Biochemist: How does a binder grip a helical surface where greasy side chains and bare glycines lie among charged and polar groups? That is the problem posed by this DUF86 domain-containing protein from Methanomicrobiales, and our binder is a nanobody.

The target sequence is MKDAMLYLIHIRECTDRIARYTQGGKEAFLADEMIQDAVLRNLQTLAESTQRLDEGLKVNHPEIDWRGISGFRNILVHQYLSVNPLRVWNVIEQYLPLLAGTVARMLEEIGDE

The starting nanobody is QVKLEESGGGLVQAGGSLRLSCAASERSVSDYAMAWFRQAPGAEREFVAVILSNGVITYYADSVKGRFTISRDNAKVTVYLQMNNLKREDTAVYFCAVAAFALPKLIVEDVDYWGQGTQVTVSS

The two are predicted to dock like this:
């Protein structure tokens, strides 16, 4: 439980950083390899933290594809030279807000216990 | 390398049913979303359905909602598409797809691995 709070806080920090780095929008992101690299680094470490969360916490939040995050981390690690920036942008736009909201709820749940 | 092998395509009368299967060569695919896309002659490849690695969360294109059902068997590392009440507009090559991330708006650029496709032809 104490370890879970650490990982959840780290995930929240990663989502906050990605949001800041991408405030310039889709076109700026697609045009700037330095922003892309910073985002990819945060996505990789975020995914590693989700792998370390207790399965008991994850089962209560099926809205998140926890195993899919692990699959994506493997793509980032093993195929990083061929990762399509548009793919990464779609993850940021469509998925990251859902994950951030779920993590906030999970942090509240640990605080109530 | 992940290899995807589709089966179950063929010729069917309008109003009929087919069940497509796609088996993956790697057990690691059980951690990925699996999906179906289709491509009619002269058209762009379009999303049909996706099922997340947990086997519970699914999304469908509007054109197939209520008629098609996606499911998966992670022990066999296989995804299925049950296609009911088929229409002539469903005639296409159907492609199995694997995507590491489950997105409500899955597009071609999101796909990490593709199958070779299986033909579905709906006759009137």

Structural biologist: Every structure and outcome here is a computational prediction, and none comes from an assay. Numbering runs sequentially along each chain, without an antibody scheme. At the start, the nanobody's CDR3 loop lies across the target's helices, from Gly68 and Phe72 to Arg87 and Tyr95, while CDR1 meets Arg67 and CDR2 meets the loop bearing Glu63 and Asp65. Each trial alters the best nanobody so far, which we call the parent.

Biochemist: Is Asp31Ser, in CDR1, likely to harm binding?

Structural biologist: No, it is likely neutral, so the parent stays. Asp31 forms a salt bridge with the target's Arg67 and a backbone hydrogen bond with Gly68, whereas serine only grazes them. The nanobody's Tyr32 and Ala102 lose contacts too. Perhaps water competes well enough with that salt bridge to make it dispensable.

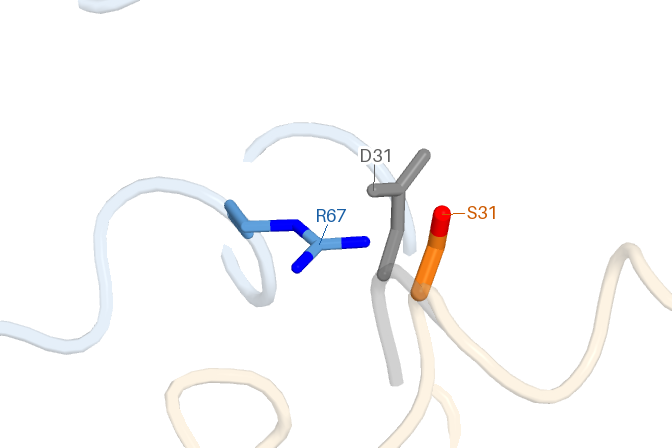
Asp31Ser beside the target's Arg67, with the old side chain gray, the new one orange and target residues blue. Here and below, any dashes link polar atoms that lie close in one sampled model; the text goes by what most predictions agree on, which may be fewer bonds.

Biochemist: What happens to binding with Phe101Arg, in CDR3?

Structural biologist: It probably deteriorates, and the replacement is dropped. Phe101 nestles among the target's Gly68, Ile69, Phe72, Val91 and Tyr95. With arginine, the complex cannot be modelled reliably. Burying a charge in such a hydrophobic patch is presumably costly.

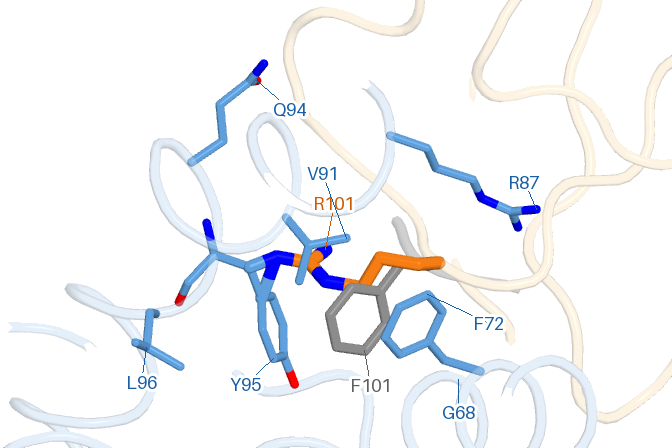
Phe101Arg with target residues including Gly68, Phe72, Val91 and Tyr95.

Biochemist: Would Pro104Thr + Ile107Asn hurt how the nanobody sticks?

Structural biologist: No, there is likely no real effect, and the parent stands. In CDR3, Pro104 rests against the target's Gln94, while threonine finds no lasting partner. Ile107 only brushes Asn90, and asparagine brushes Gln94 instead. These light contacts seem to matter little in this parent.

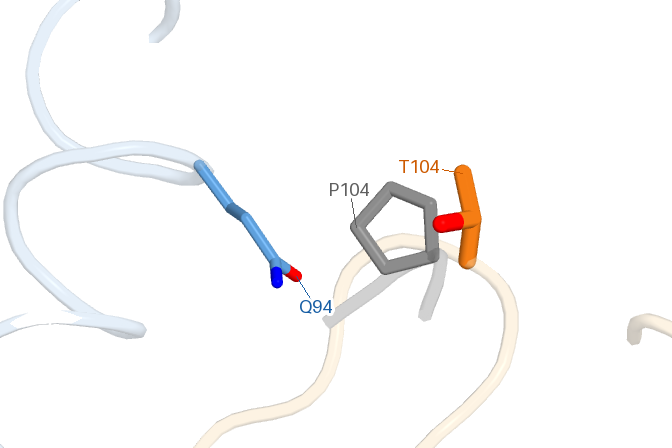
Pro104Thr beside the target's Gln94.

Biochemist: Is Leu103Pro, also in CDR3, likely to be harmful?

Structural biologist: No, it is likely beneficial, and this becomes the parent. Leucine lies against the target's Asn90 and Gln94; proline keeps only Gln94. However, the nanobody's Lys105 gains a backbone hydrogen bond to Asn90, Ile107 settles against Asn90, and Glu109 reaches Asn84, though Tyr32 and Ala102 lose contacts. Proline restricts the backbone, so it may favor a loop shape that seats its neighbors better.

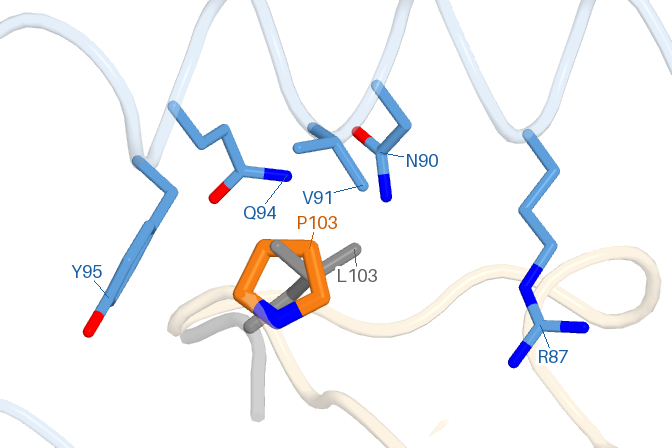
Leu103Pro with target residues including Asn90 and Gln94.

Biochemist: How does binding respond to Ile57Leu, in CDR2?

Structural biologist: It probably stays level, so isoleucine remains. Both isomers lean on the target's Glu63, which suggests that this contact is indifferent to where the side chain branches.

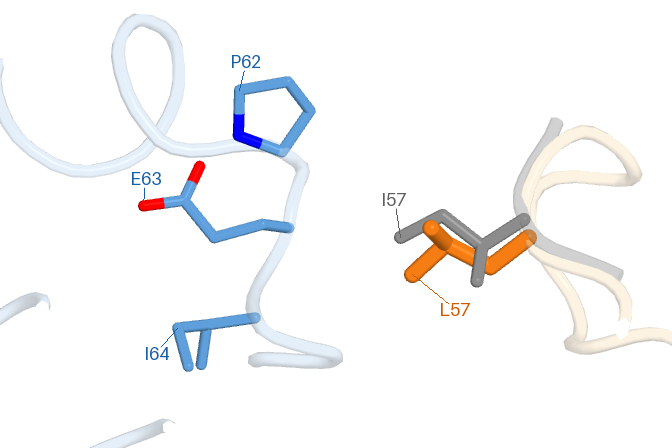
Ile57Leu beside the target's Pro62, Glu63 and Ile64.

Biochemist: Would Ser53Trp + Ala100Val weaken the grip?

Structural biologist: No, it should help a great deal, and both are carried forward. In CDR2, tryptophan keeps serine's hydrogen bond to the target's Asp65 and adds packing against Arg67, whose flat charged group suits an aromatic ring. In CDR3, valine keeps alanine's contact with Gly71 and extends to Ile75. Both plausibly bury more surface, but their shares of the gain cannot be separated.

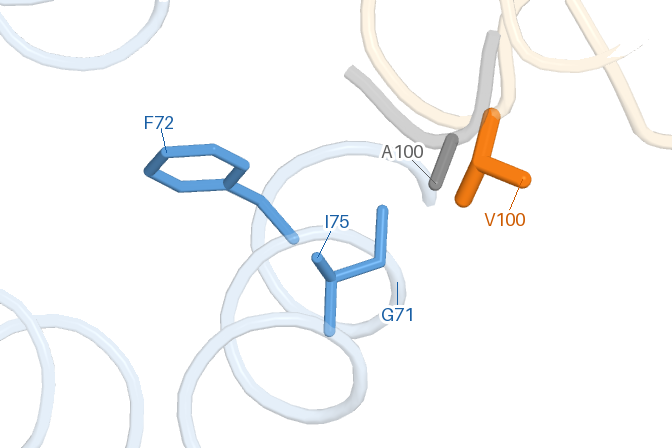
Ala100Val with the target's Gly71, Phe72 and Ile75.

Biochemist: Is Leu52Arg, in CDR2, likely to damage binding?

Structural biologist: Yes, it is likely very harmful, and leucine stays. Like leucine, arginine lies against the target's Asp65, and it even adds a hydrogen bond to the backbone of Glu63. Those contacts don't explain the loss. Arginine may be too long, or too costly to strip of water here, despite the nearby acids.

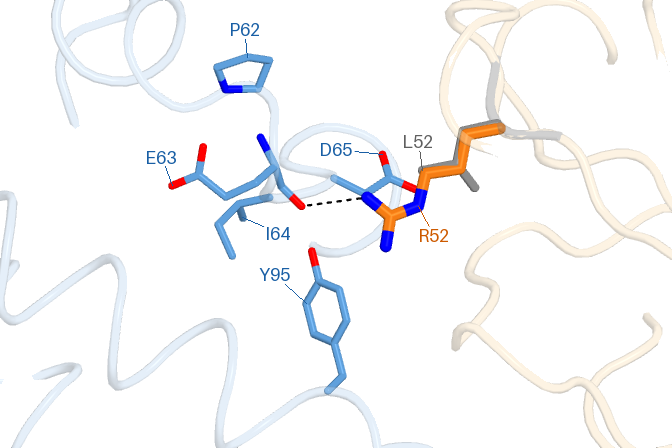
Leu52Arg with target residues including Glu63 and Asp65.

Biochemist: What happens when CDR3 carries Asp110Ile?

Structural biologist: Binding probably deteriorates sharply, so the parent is retained. Asp110 hydrogen-bonds to the target's Asn90 and makes a backbone hydrogen bond with Arg87. The isoleucine variant yields no trustworthy arrangement of the complex. Its side chain cannot form hydrogen bonds, so I infer that this spot needs a polar partner.

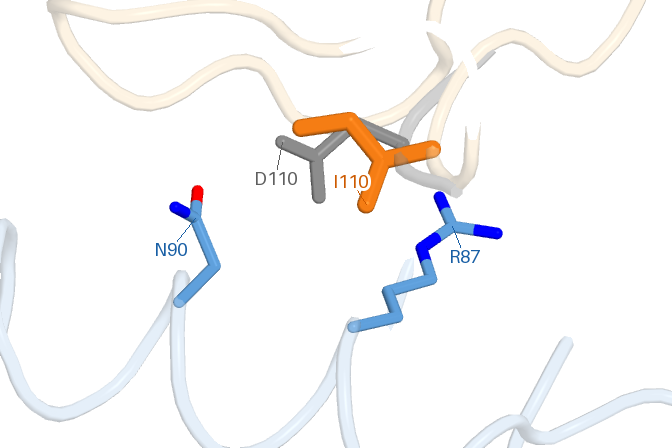
Asp110Ile beside the target's Arg87 and Asn90.

Biochemist: Would Phe101Asp hurt binding?

Structural biologist: Yes, it's predicted to hurt badly and is discarded. Phenylalanine covers the target's patch around Ile69, Phe72 and Val91, while aspartate leaves the binding position uncertain. Charges of both signs fare poorly here, consistent with a need for a nonpolar occupant.

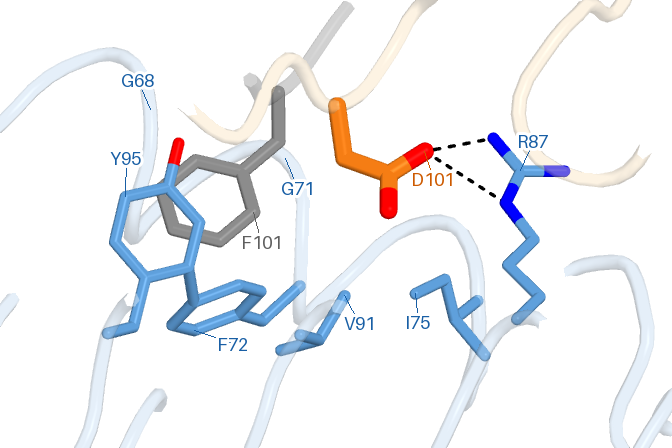
Phe101Asp with target residues including Phe72, Val91 and Tyr95.

Biochemist: Is Ile57Leu + Glu109Thr likely to be detrimental?

Structural biologist: Yes, the predicted loss is large, and neither is kept. Position 57 still touches the target's Glu63. In CDR3, Glu109 spans Asn84, Leu86 and Arg87, but the shorter threonine reaches only Asn84. The nanobody's Asp110 gains a salt bridge to Arg87, apparently without compensating. Ile57Leu alone is neutral in an earlier parent, so suspicion falls on Glu109Thr.

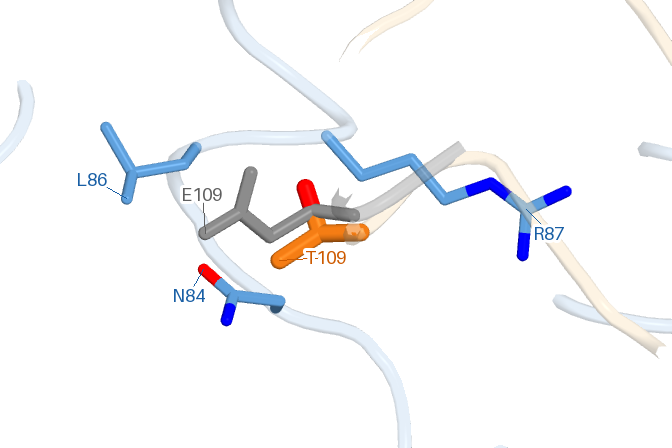
Glu109Thr with the target's Asn84, Leu86 and Arg87.

Biochemist: What becomes of binding with Val100Ala + Phe101Met?

Structural biologist: It probably falls steeply, so the parent holds. Alanine keeps the target's Gly71 but gives up Ile75. Methionine touches the same residues as phenylalanine, though its flexible chain may fit less firmly. Either replacement, or both, could be responsible.

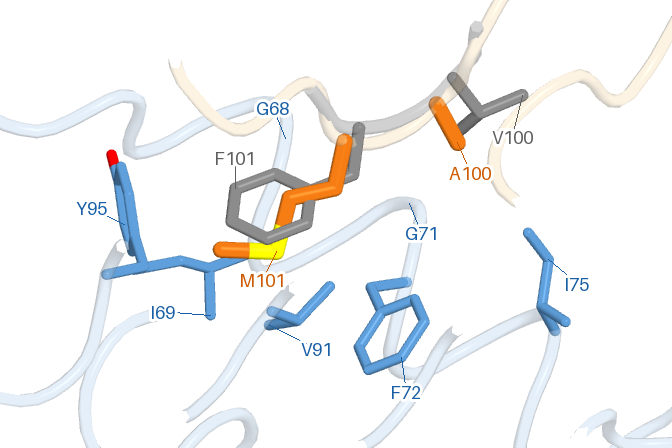
Val100Ala + Phe101Met with target residues including Gly71, Phe72, Ile75 and Tyr95.

Biochemist: Would Leu52Ser + Phe101Leu hurt the interaction?

Structural biologist: No, it should help, actually, and this is the new parent. Serine largely withdraws from the target's Asp65, where leucine used to rest. Leu101 keeps all of phenylalanine's partners, and the nanobody's Pro103 now meets Asn90. Taking grease away from an acid could help, as could a compact fit in the hydrophobic patch; neither is tested alone.

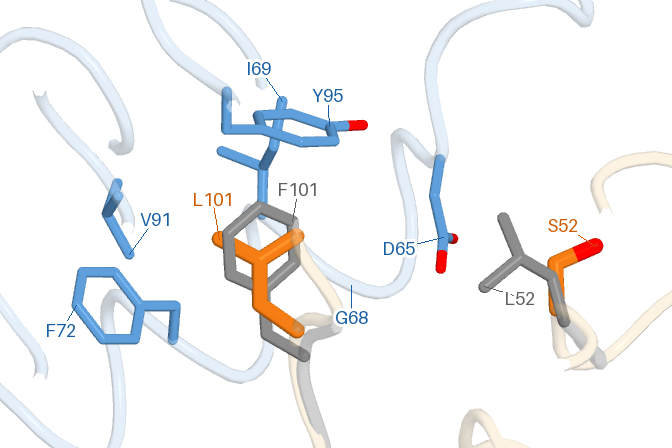
Leu52Ser + Phe101Leu with target residues including Asp65, Ile69, Phe72 and Val91.

Biochemist: Is Pro104His + Glu109Trp likely to be harmful?

Structural biologist: Yes, it likely is, and both are dropped. Pro104 now packs against the target's Gln94 and Leu98, which histidine only skims. Tryptophan keeps glutamate's contacts with Asn84, Leu86 and Arg87 but removes a negative charge beside that arginine. Looser packing or lost attraction could each account for the result.

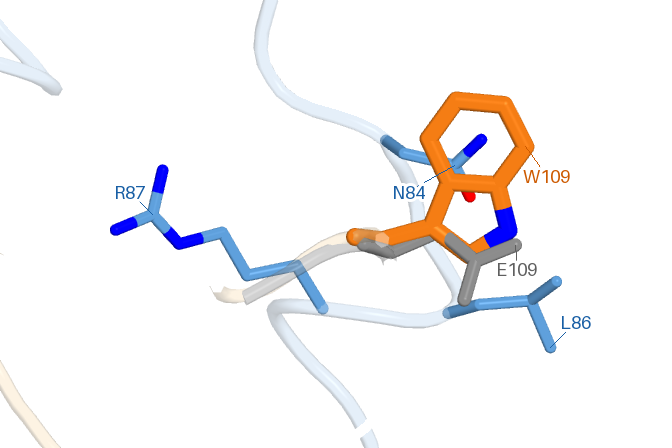
Glu109Trp with the target's Asn84, Leu86 and Arg87.

Biochemist: What happens to binding with Val56Ile, in CDR2?

Structural biologist: It probably stays level, and valine remains. The extra carbon turns a glancing contact with the target's Pro62 into real packing, but this peripheral addition seems too small to matter.

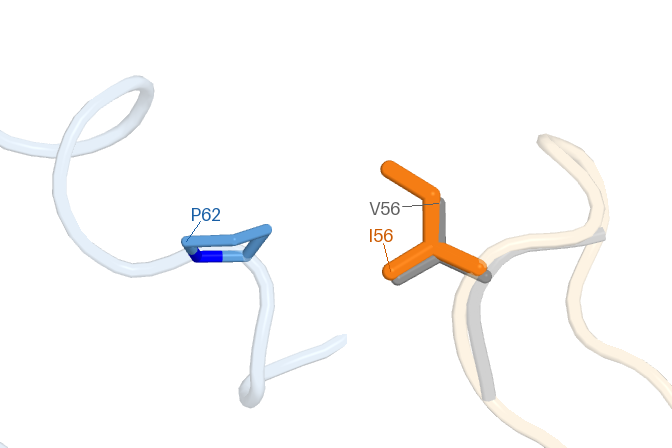
Val56Ile beside the target's Pro62.

Biochemist: Would Ile57Val loosen the hold?

Structural biologist: No, there is likely no real effect, and the parent is unchanged. Isoleucine now touches the target's Glu63 and Asp65, while valine reaches only Glu63. That extra reach appears to be worth little.

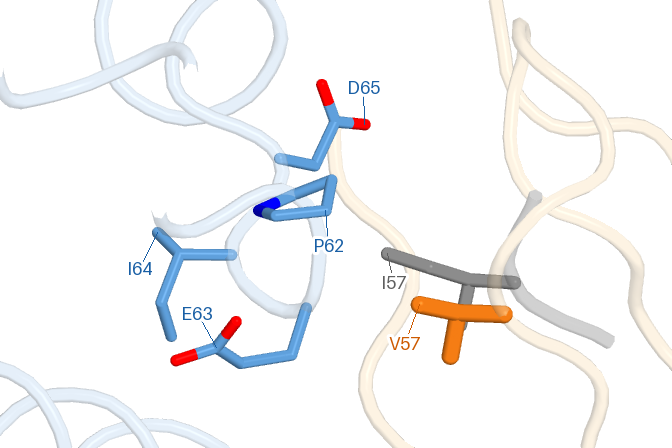
Ile57Val beside the target's Pro62, Glu63, Ile64 and Asp65.

Biochemist: Is Val56Leu + Ile57Val likely to harm binding?

Structural biologist: No, it is likely neutral, and neither is adopted. Leucine sits more fully against the target's Pro62, and valine again gives up Asp65. This edge seems tolerant of swaps among aliphatic side chains.

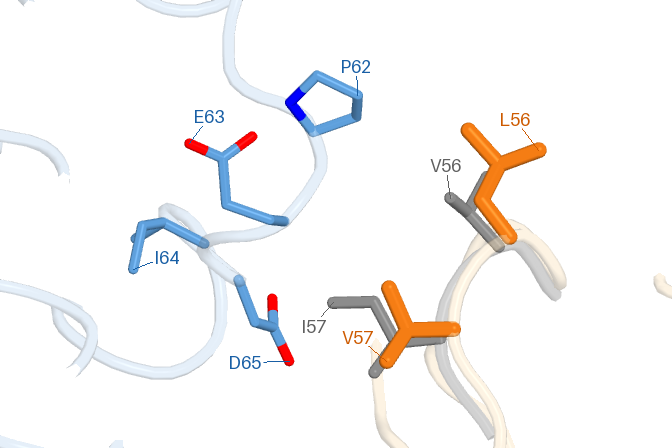
Val56Leu + Ile57Val beside the target's Pro62, Glu63, Ile64 and Asp65.

Biochemist: How does binding fare with Leu101Tyr + Leu106Phe, both in CDR3?

Structural biologist: It probably deteriorates greatly, so the parent stays. Tyrosine gains a hydrogen bond to the target's Arg87 but loses Ile69 and Tyr95. Leu106 grazes Asn90, whereas phenylalanine has no stable contact. The nanobody's Pro103 also leaves Asn90 and Val91, and Ile107 leaves Leu86. The hydroxyl may draw the ring out of the patch, though Phe106 could also disturb the loop.

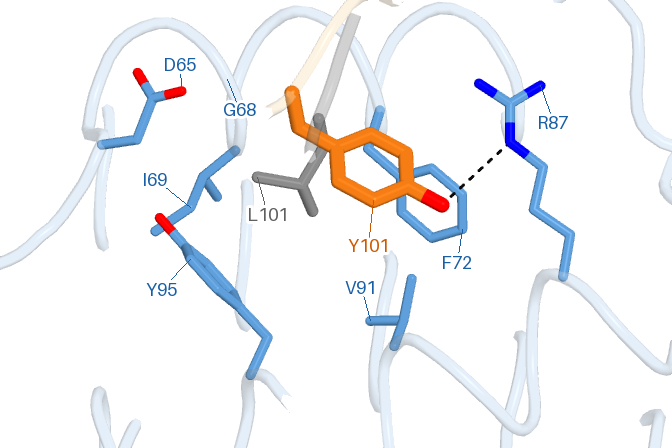
Leu101Tyr with target residues including Ile69, Phe72, Arg87 and Tyr95.

Biochemist: Would Thr58Ala, in CDR2, hurt binding?

Structural biologist: No, it likely makes no real difference, and threonine is kept. Neither side chain holds a lasting contact with the target, so there is little to gain or lose directly.

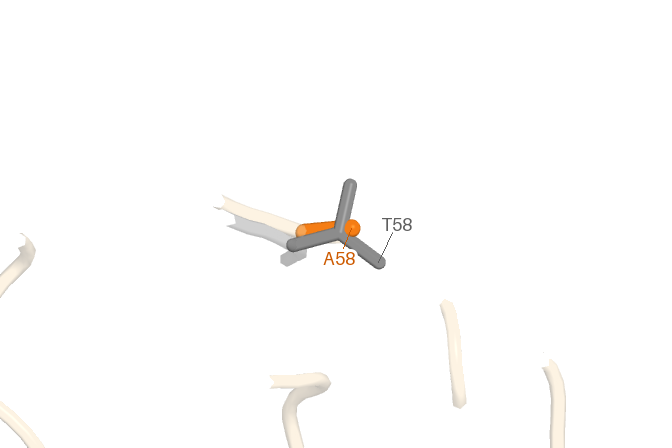
Thr58Ala, with no target residue close enough to be drawn.

Biochemist: Is Ala102Met, in CDR3, likely to be harmful?

Structural biologist: No, it is likely beneficial and is carried forward. Alanine just brushes the target's Tyr95, and methionine brushes both Tyr95 and Asp65. Meanwhile the nanobody's Pro103 loses Asn90 and Val91, and Lys105 loses its backbone hydrogen bond to Gln94. The contacts don't explain this gain.

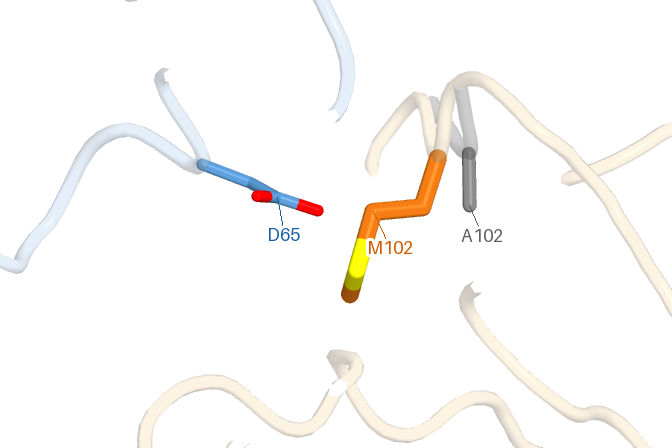
Ala102Met beside the target's Asp65.

Biochemist: Which design comes out best overall?

Structural biologist: The one carrying Leu52Ser + Ser53Trp + Ala100Val + Phe101Leu + Ala102Met + Leu103Pro. It is predicted to bind far better than the starting nanobody, with a confidently modelled interface.

Its sequence is QVKLEESGGGLVQAGGSLRLSCAASERSVSDYAMAWFRQAPGAEREFVAVISWNGVITYYADSVKGRFTISRDNAKVTVYLQMNNLKREDTAVYFCAVAVLMPPKLIVEDVDYWGQGTQVTVSS

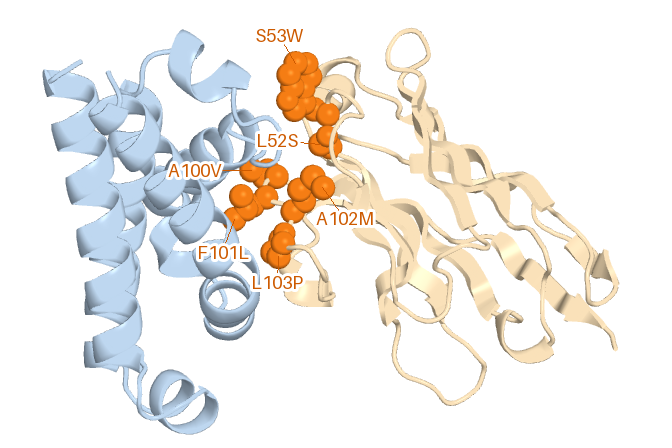
The whole final complex, with the target pale blue, the nanobody pale orange and side chains that differ from the start as orange spheres.

Biochemist: So what does this target want from a binder?

Structural biologist: The predictions favor an interface carried mainly by CDR3. Nanobody position 101 needs a nonpolar side chain, leucine in the best design, against the target's Gly68, Ile69, Phe72, Val91 and Tyr95. Beside it, Val100 reaches Ile75, while in CDR2 Trp53 covers Arg67; those replacements are favored as a pair, as are Ser52 and Leu101. Proline is favored at 103, perhaps for loop shape, and methionine at 102, for unclear reasons.

Around the target's Arg87 and Asn90, the models favor keeping the nanobody's acidic residues: Asp110 for hydrogen bonds and, less directly supported, Glu109 for reach and charge. Asp112 supplies a salt bridge, although it is never varied. Positions 31 and 56 to 58 tolerate the modest changes tried.

The predictions argue against a charge at 101, isoleucine at 110 and arginine at 52. They also warrant caution about trading hydrophobic packing for a new hydrogen bond, as tyrosine does at 101.